Nanobody substitutions against tubulin-specific chaperone A

The target was tubulin-specific chaperone A from Endocarpon pusillum: MEDLQELYATAKDEFEMAAEETEKKTVYAPEDREAAREALKLLKDTYEKSLKLSSPQIAEEIRGRVSQRIRELDNANTALEESAMEG

The starting nanobody, numbered sequentially along its chain, was: QVQLVESGGGLAKPGGSLRLSCVATGTLFRINIMGWYRQAPGKDRELVAEIILRSIINYADSVKGRFTISRDDAKNAVYLQMSDLKSEDTAVYYCNIKSYPFPSRRGGTENYWGQGTRVTVSS

The two are predicted to dock like this:
Amino acid sequence: MEDLQELYATAKDEFEMAAEETEKKTVYAPEDREAAREALKLLKDTYEKSLKLSSPQIAEEIRGRVSQRIRELDNANTALEESAMEG
Amino acid sequence: QVQLVESGGGLAKPGGSLRLSCVATGTLFRINIMGWYRQAPGKDRELVAEIILRSIINYADSVKGRFTISRDDAKNAVYLQMSDLKSEDTAVYYCNIKSYPFPSRRGGTENYWGQGTRVTVSS
């Protein structure tokens, strides 16, 4: 569980940095968005593996604690990517 | 630059044991995945075991209960203890380390492979 919390914190930090750079239209924005995508992918992949590797009881605990936060971050990242394409 | 040095393979009899070692030279990012893959002749490379960060461990069903993966962060090493070896475990075993440039490091994920170490299990 601590490893999933660390991955979430990492993905959130990368997203926030990417969003700031994209809003400011800096030369770093595309690279930061790529890092945010990679951190989110690692989080999502690890979350899915953790569900499959756990007993049903533990999987429900994991799902209850982190699934909504992952979904919200995923939606936010998608919106950021779309806004960057518009310019 | 990271290089992986594997050791510990060889010939074993069914029911025997071997311990594979993989030591990374150089610096890894804190967020990494260490693991072992294997490739038998004529087959695709498959995951055997992996450790994601410090505690999330995944085994292939075929080795679960017989193999144990572990890591030693002070030595930048990952190990595979193989017990109750079977002829179907015969393969070249590869160490793999994926290193992620997080948090806040610009750059791409690094994916390192060892040269492979042969394990042969035969009567």

All structures and binding outcomes here are computational predictions, and none was measured.

Step 1 changed Pro103 to Ser in CDR3, and predicted binding was stronger. Proline had only grazed the target's Glu14, whereas serine hydrogen-bonded to it through both backbone and side chain. Serine has an amide hydrogen and a hydroxyl that proline lacks, which probably suited the carboxylate. Elsewhere, the binder's Arg106 gained a salt bridge to the target's Glu31, and its Ile31 shifted from Thr10 to Glu6. This design became the baseline.

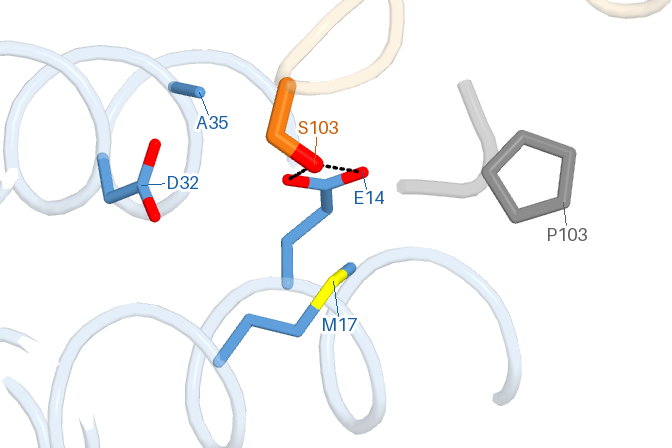
Pro103 to Ser near the target's Glu14 and Met17, with the old binder laid onto the new pose, the old side chain gray, the new one orange and target residues blue. The close-ups each come from a single predicted structure, whose polar contacts are dashed; some don't hold up in repeat predictions, and the text doesn't count them.

Step 2 combined Asn58 to His in CDR2 with Phe102 to Trp in CDR3, and underperformed the baseline in silico. Residue 58 moved from the target's Leu53 to Lys49. Tryptophan kept phenylalanine's packing against the target's Thr10, Glu14, Ala35, Glu38 and Ala39, reached Leu42 and hydrogen-bonded to Glu38. The binder's Arg105 gained salt bridges, but Arg54 lost those to Asp3 and Glu6, and Arg106 lost its link to Glu31. These losses may have outweighed the gains, and neither substitution was kept.

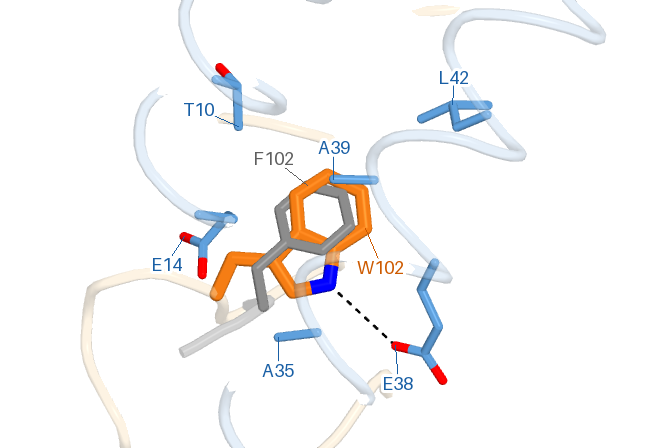
Phe102 to Trp among the target's Thr10, Glu14, Ala35, Glu38, Ala39 and Leu42.

Step 3 made Arg30 to Lys, Arg54 to Gly, Ile56 to Thr and Thr109 to Tyr. Together they weakened predicted binding. Lys30 preserved the salt bridge to the target's Glu6, and Thr56 added hydrogen bonds to Asp3. However, Gly54 gave up arginine's salt bridges to Asp3 and Glu6, and Tyr109 lost threonine's hydrogen bond to Glu38. Removing partners for these acidic residues was a plausible cause, though no substitution was isolated.

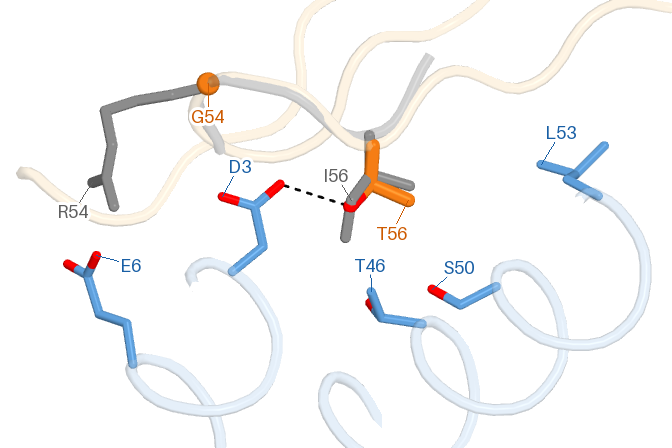
Ile56 to Thr and Arg54 to Gly near the target's Asp3, Glu6 and Thr46.

In step 4, Arg30 to Tyr and Phe102 to Tyr made predicted binding much weaker. Tyr30 packed and hydrogen-bonded against the target's Glu6 but could not form a salt bridge. Tyr102 lost phenylalanine's broad packing and only brushed Thr10 and Glu14. Its added hydroxyl may have been hard to accommodate in that partly nonpolar site, although the change at 30 could also have contributed.

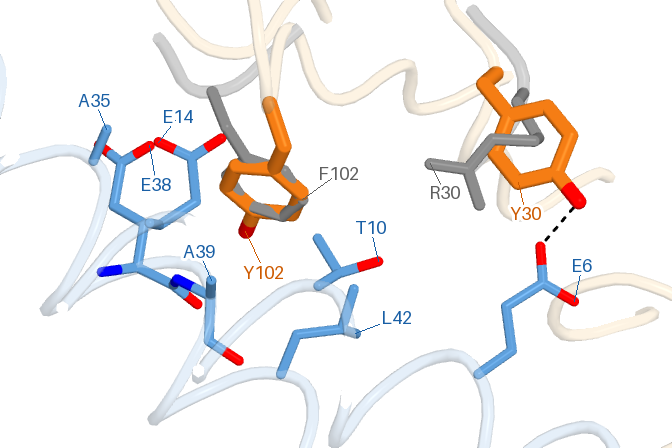
Phe102 to Tyr and Arg30 to Tyr with the target's Glu6, Thr10, Glu14 and Ala39.

Step 5 tested Arg30 to Lys alone in CDR1, and predicted binding was essentially unchanged. Lysine kept the positive charge but made only marginal contact with the target's Glu6, suggesting that a steady salt bridge from this position mattered little. The baseline remained the step 1 design.

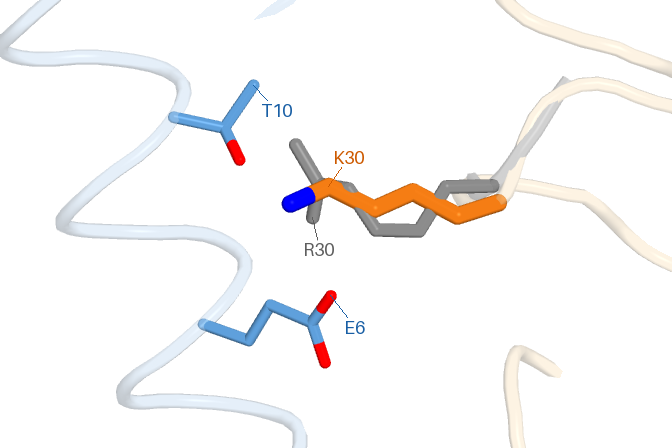
Arg30 to Lys beside the target's Glu6 and Thr10.

Step 6, Ile31 to Glu in CDR1, underperformed in silico. Isoleucine had packed against the target's Glu6 and Leu7. Glutamate hydrogen-bonded to Thr10 but placed a negative charge close to Glu6. Repulsion and the loss of nonpolar packing probably outweighed that bond and the contacts gained in CDR3, so isoleucine stayed.

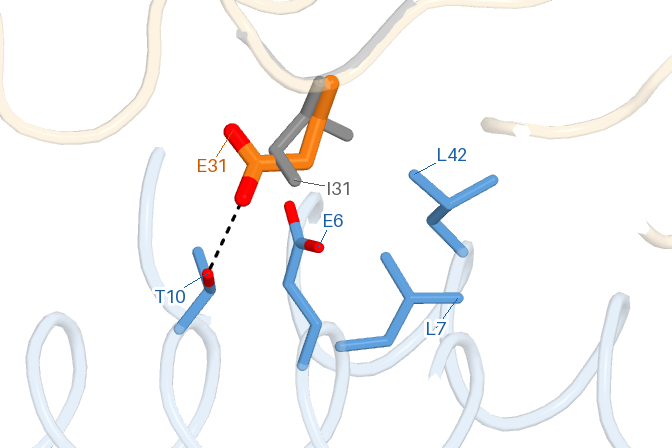
Ile31 to Glu near the target's Glu6, Leu7 and Thr10.

Step 7 changed Phe102 to Gly. Predicted binding was far weaker, and the nanobody could no longer be placed reliably on the target. The ring had lain across the target's helical surface from Thr10 and Glu14 to Ala35, Glu38 and Ala39. Glycine left nothing to fill that space and would also loosen the loop. As a lone substitution, it pointed to Phe102 as an anchor.

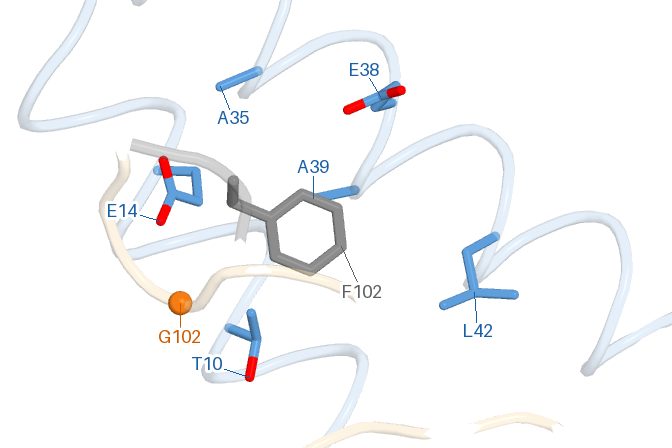
Phe102 to Gly, laid onto the earlier pose, with the target's Thr10, Glu14, Ala35, Glu38 and Ala39.

Step 8 brought together Arg30 to Lys, Leu53 to Val, Ile56 to Leu and Arg105 to Pro, and outperformed the baseline in silico. In CDR2, Val53 kept the packing against the target's Asp3 and Leu7. Leu56 traded isoleucine's packing on Asp3 and Thr46 for the target's Ser50 and Leu53, and made a backbone hydrogen bond to Asp3, while Arg54 lost its own. Lys30 only skimmed Glu6, and residue 105 had no lasting contact before or after. The binder's Ile31 returned to Thr10, Ile52 reached Lys49, and Arg106 lost its salt bridge to Glu31. Better CDR2 packing or a stiffer CDR3 might explain the gain, but the effects could not be separated. All four were carried into the new baseline.

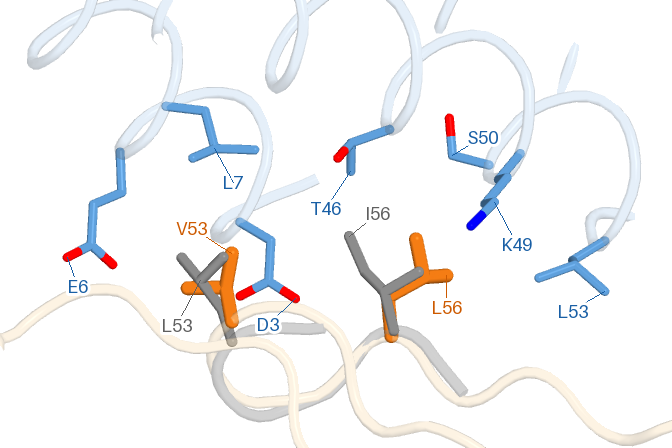
Ile56 to Leu and Leu53 to Val with the target's Asp3, Leu7, Ser50 and Leu53.

Step 9 introduced Ser55 to Gly, Phe102 to Tyr, Ser103 to Thr and Ser104 to Arg. Predicted binding became much weaker, with no dependable pose. In the baseline, Ser55 and Ser103 had hydrogen-bonded to the target's Asp3 and Glu14 respectively, while Ser104 made little contact. Tyrosine at 102 had also featured in step 4, making it a suspect without establishing it as the cause.

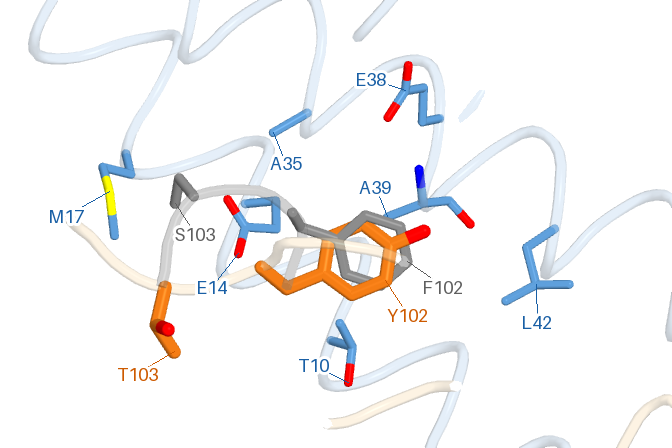
Phe102 to Tyr and Ser103 to Thr near the target's Thr10, Glu14, Glu38 and Ala39.

Step 10, comprising Arg54 to Tyr, Tyr100 to Phe, Pro101 to Tyr and Ser103 to Arg, underperformed by a wide margin in silico. No trustworthy complex emerged. The set removed the charge that paired with the target's Asp3 and Glu6, altered the ring lying against Glu38 and Leu42, and put bulky residues at 101 and 103 near Glu14. Any of these could have disturbed the fit.

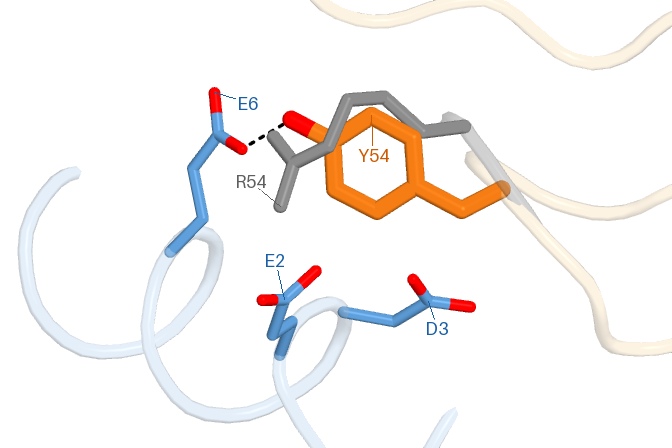
Arg54 to Tyr beside the target's Glu2, Asp3 and Glu6.

Step 11 paired Glu50 to Ile with Asn58 to Phe, leaving predicted binding far weaker and the pose uncertain. Glu50 had formed a salt bridge with the target's Lys49, and Asn58 had rested against the target's Leu53. A larger hydrophobic residue might seem suited to that leucine, but the pair also took away the lysine's charged partner.

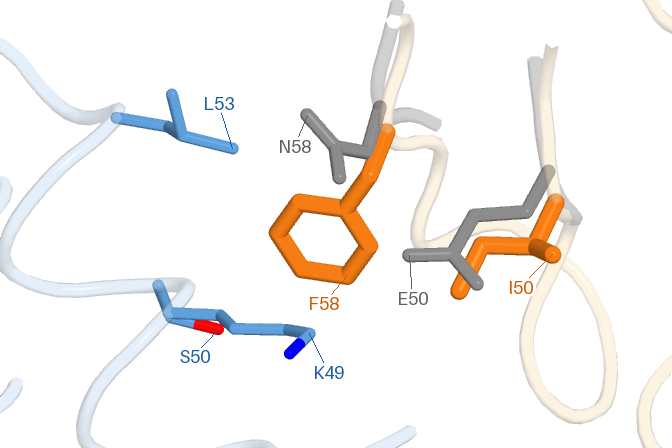
Asn58 to Phe and Glu50 to Ile near the target's Lys49, Ser50 and Leu53.

Step 12 made only Glu50 to Phe, which also sharply weakened predicted binding. Again the binder found no reliable position. Both replacements at 50 were nonpolar and unable to pair with the target's Lys49, suggesting that the salt bridge was important, although the ring's bulk may have added to the cost. Glu50 was retained.

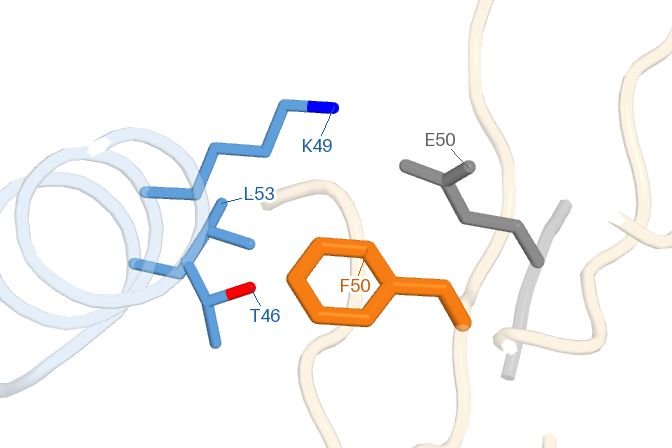
Glu50 to Phe with the target's Thr46, Lys49 and Leu53.

In step 13, the substitutions were Ser55 to Gly, Phe102 to Leu, Arg106 to Lys and Gly107 to Asp. The variant greatly underperformed in silico and gave no credible pose. It lost the hydroxyl facing the target's Asp3 and the aromatic anchor, and replaced the arginine that had packed against Tyr28 and Glu31 and paired with Asp32. Gly107 had made a backbone hydrogen bond to the target's Glu31, so aspartate there risked repulsion. The individual costs remained unknown.

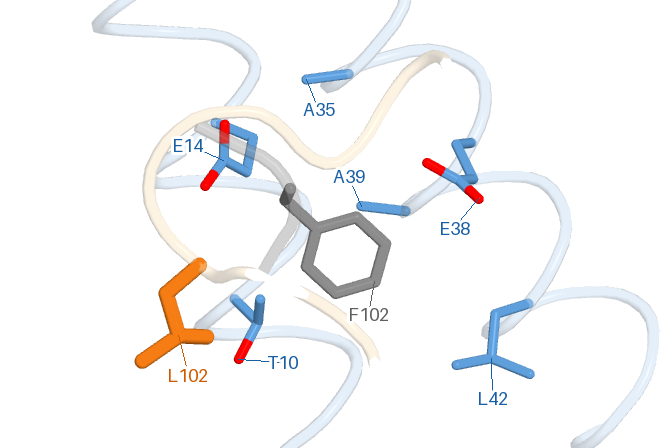
Phe102 to Leu, laid onto the earlier pose, among the target's Thr10, Glu14, Glu38 and Ala39.

Step 14 changed Phe29 to Ser in CDR1, with no appreciable effect on predicted binding. Neither residue kept up any contact with the target, which probably explained why such a large change in size was tolerated. The step 8 design remained the baseline.

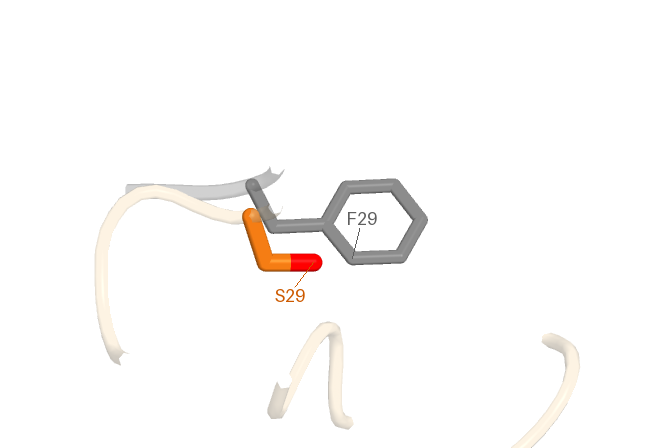
Phe29 to Ser, with no target residue close enough to be drawn.

Step 15 combined Phe102 to Leu with Gly107 to Gln. Much weaker binding was predicted, and the complex could not be modelled with confidence. Leucine is hydrophobic but may not cover the site as a flat ring does. Glutamine may also have crowded the backbone's approach to the target's Glu31. Neither was tested alone.

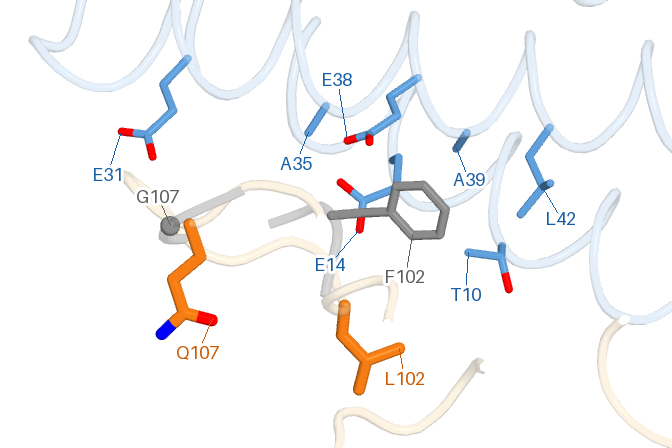
Phe102 to Leu and Gly107 to Gln, laid onto the earlier pose, near the target's Glu14, Glu31, Glu38 and Ala39.

Step 16, Tyr100 to Ser in CDR3, heavily underperformed in silico and left the docking unresolved. Tyrosine had packed against the target's Glu38 and Leu42. Serine retained a hydroxyl but lacked the ring's reach and surface, so the lost packing was the likely cause.

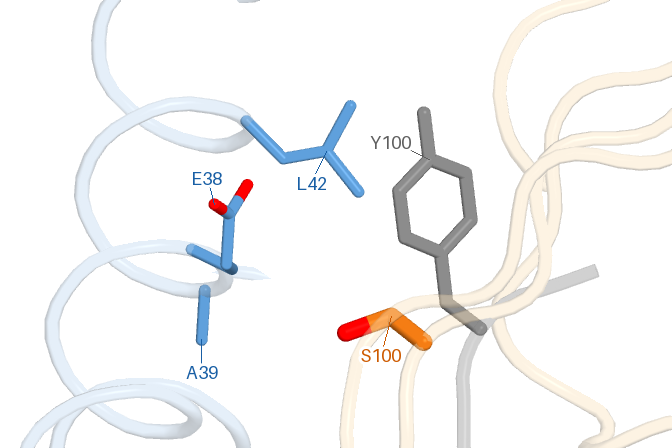
Tyr100 to Ser near the target's Glu38, Ala39 and Leu42.

Step 17 made Tyr100 to Leu and Thr109 to Ile, and predicted binding was again far weaker, without a convincing pose. Leucine replaced the ring against the target's Glu38 and Leu42, while isoleucine removed the hydroxyl that had hydrogen-bonded to Glu38. Nonpolar bulk apparently could not stand in for this mix of aromatic and polar contact.

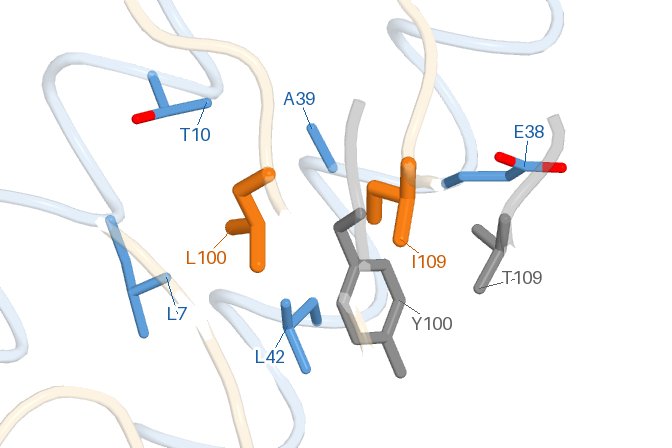
Tyr100 to Leu and Thr109 to Ile with the target's Glu38, Ala39 and Leu42.

Step 18 changed Lys98 to Ile and Ser104 to Lys, both in CDR3, and predicted binding was stronger. Ser104 had only lightly touched the target's Glu14 and Met17. Lysine reached Asp13 to form a salt bridge and packed against Met17, a good use of its long nonpolar stem and charged tip. Residue 98 had no sustained target contact in either form, but an indirect effect on the loop could not be excluded. Both substitutions were kept.

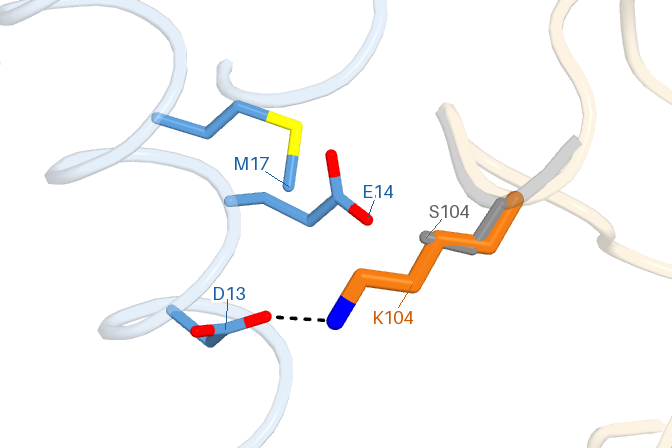
Ser104 to Lys beside the target's Asp13, Glu14 and Met17.

The step 18 design was the best overall, with predicted binding far stronger than at the start and a moderately confident interface. It carried Arg30 to Lys, Leu53 to Val, Ile56 to Leu, Lys98 to Ile, Pro103 to Ser, Ser104 to Lys and Arg105 to Pro.

Its sequence was: QVQLVESGGGLAKPGGSLRLSCVATGTLFKINIMGWYRQAPGKDRELVAEIIVRSLINYADSVKGRFTISRDDAKNAVYLQMSDLKSEDTAVYYCNIISYPFSKPRGGTENYWGQGTRVTVSS

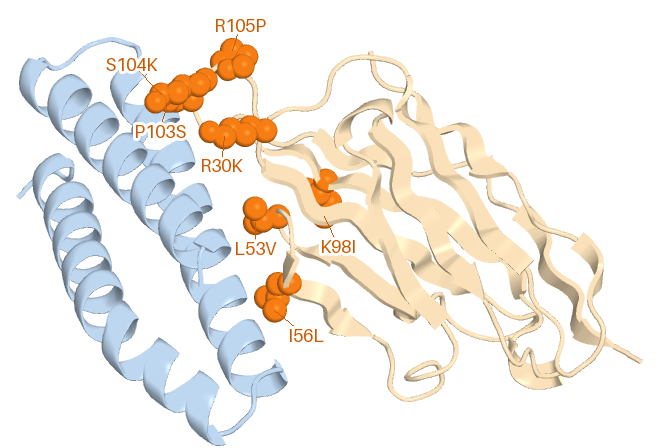
The whole final complex, with the target pale blue, the binder pale orange and side chains that differ from the start as orange spheres.

On this acidic, helical surface, the predictions favored an aromatic core surrounded by complementary polar groups. The clearest support, from single substitutions, was for the binder's Phe102 over Thr10, Glu14, Glu38 and Ala39, Tyr100 against Glu38 and Leu42, Glu50 opposite Lys49, nonpolar Ile31 beside Leu7, and Ser103 hydrogen-bonding to Glu14. Combined changes suggested keeping positive side chains at 54 for Asp3 and Glu6, at 104 for Asp13 and at 106 for Asp32. They were also consistent with small hydroxyl residues at 55 and 109, aliphatic residues at 53 and 56, and glycine at 107. Serine at 29 and lysine at 30 were tolerated. The predictions disfavored a negative charge near the target's Glu6, nonpolar replacements for the binder's Glu50, and small residues in place of either aromatic anchor, and every variant that replaced Tyr100 or Phe102 underperformed in silico.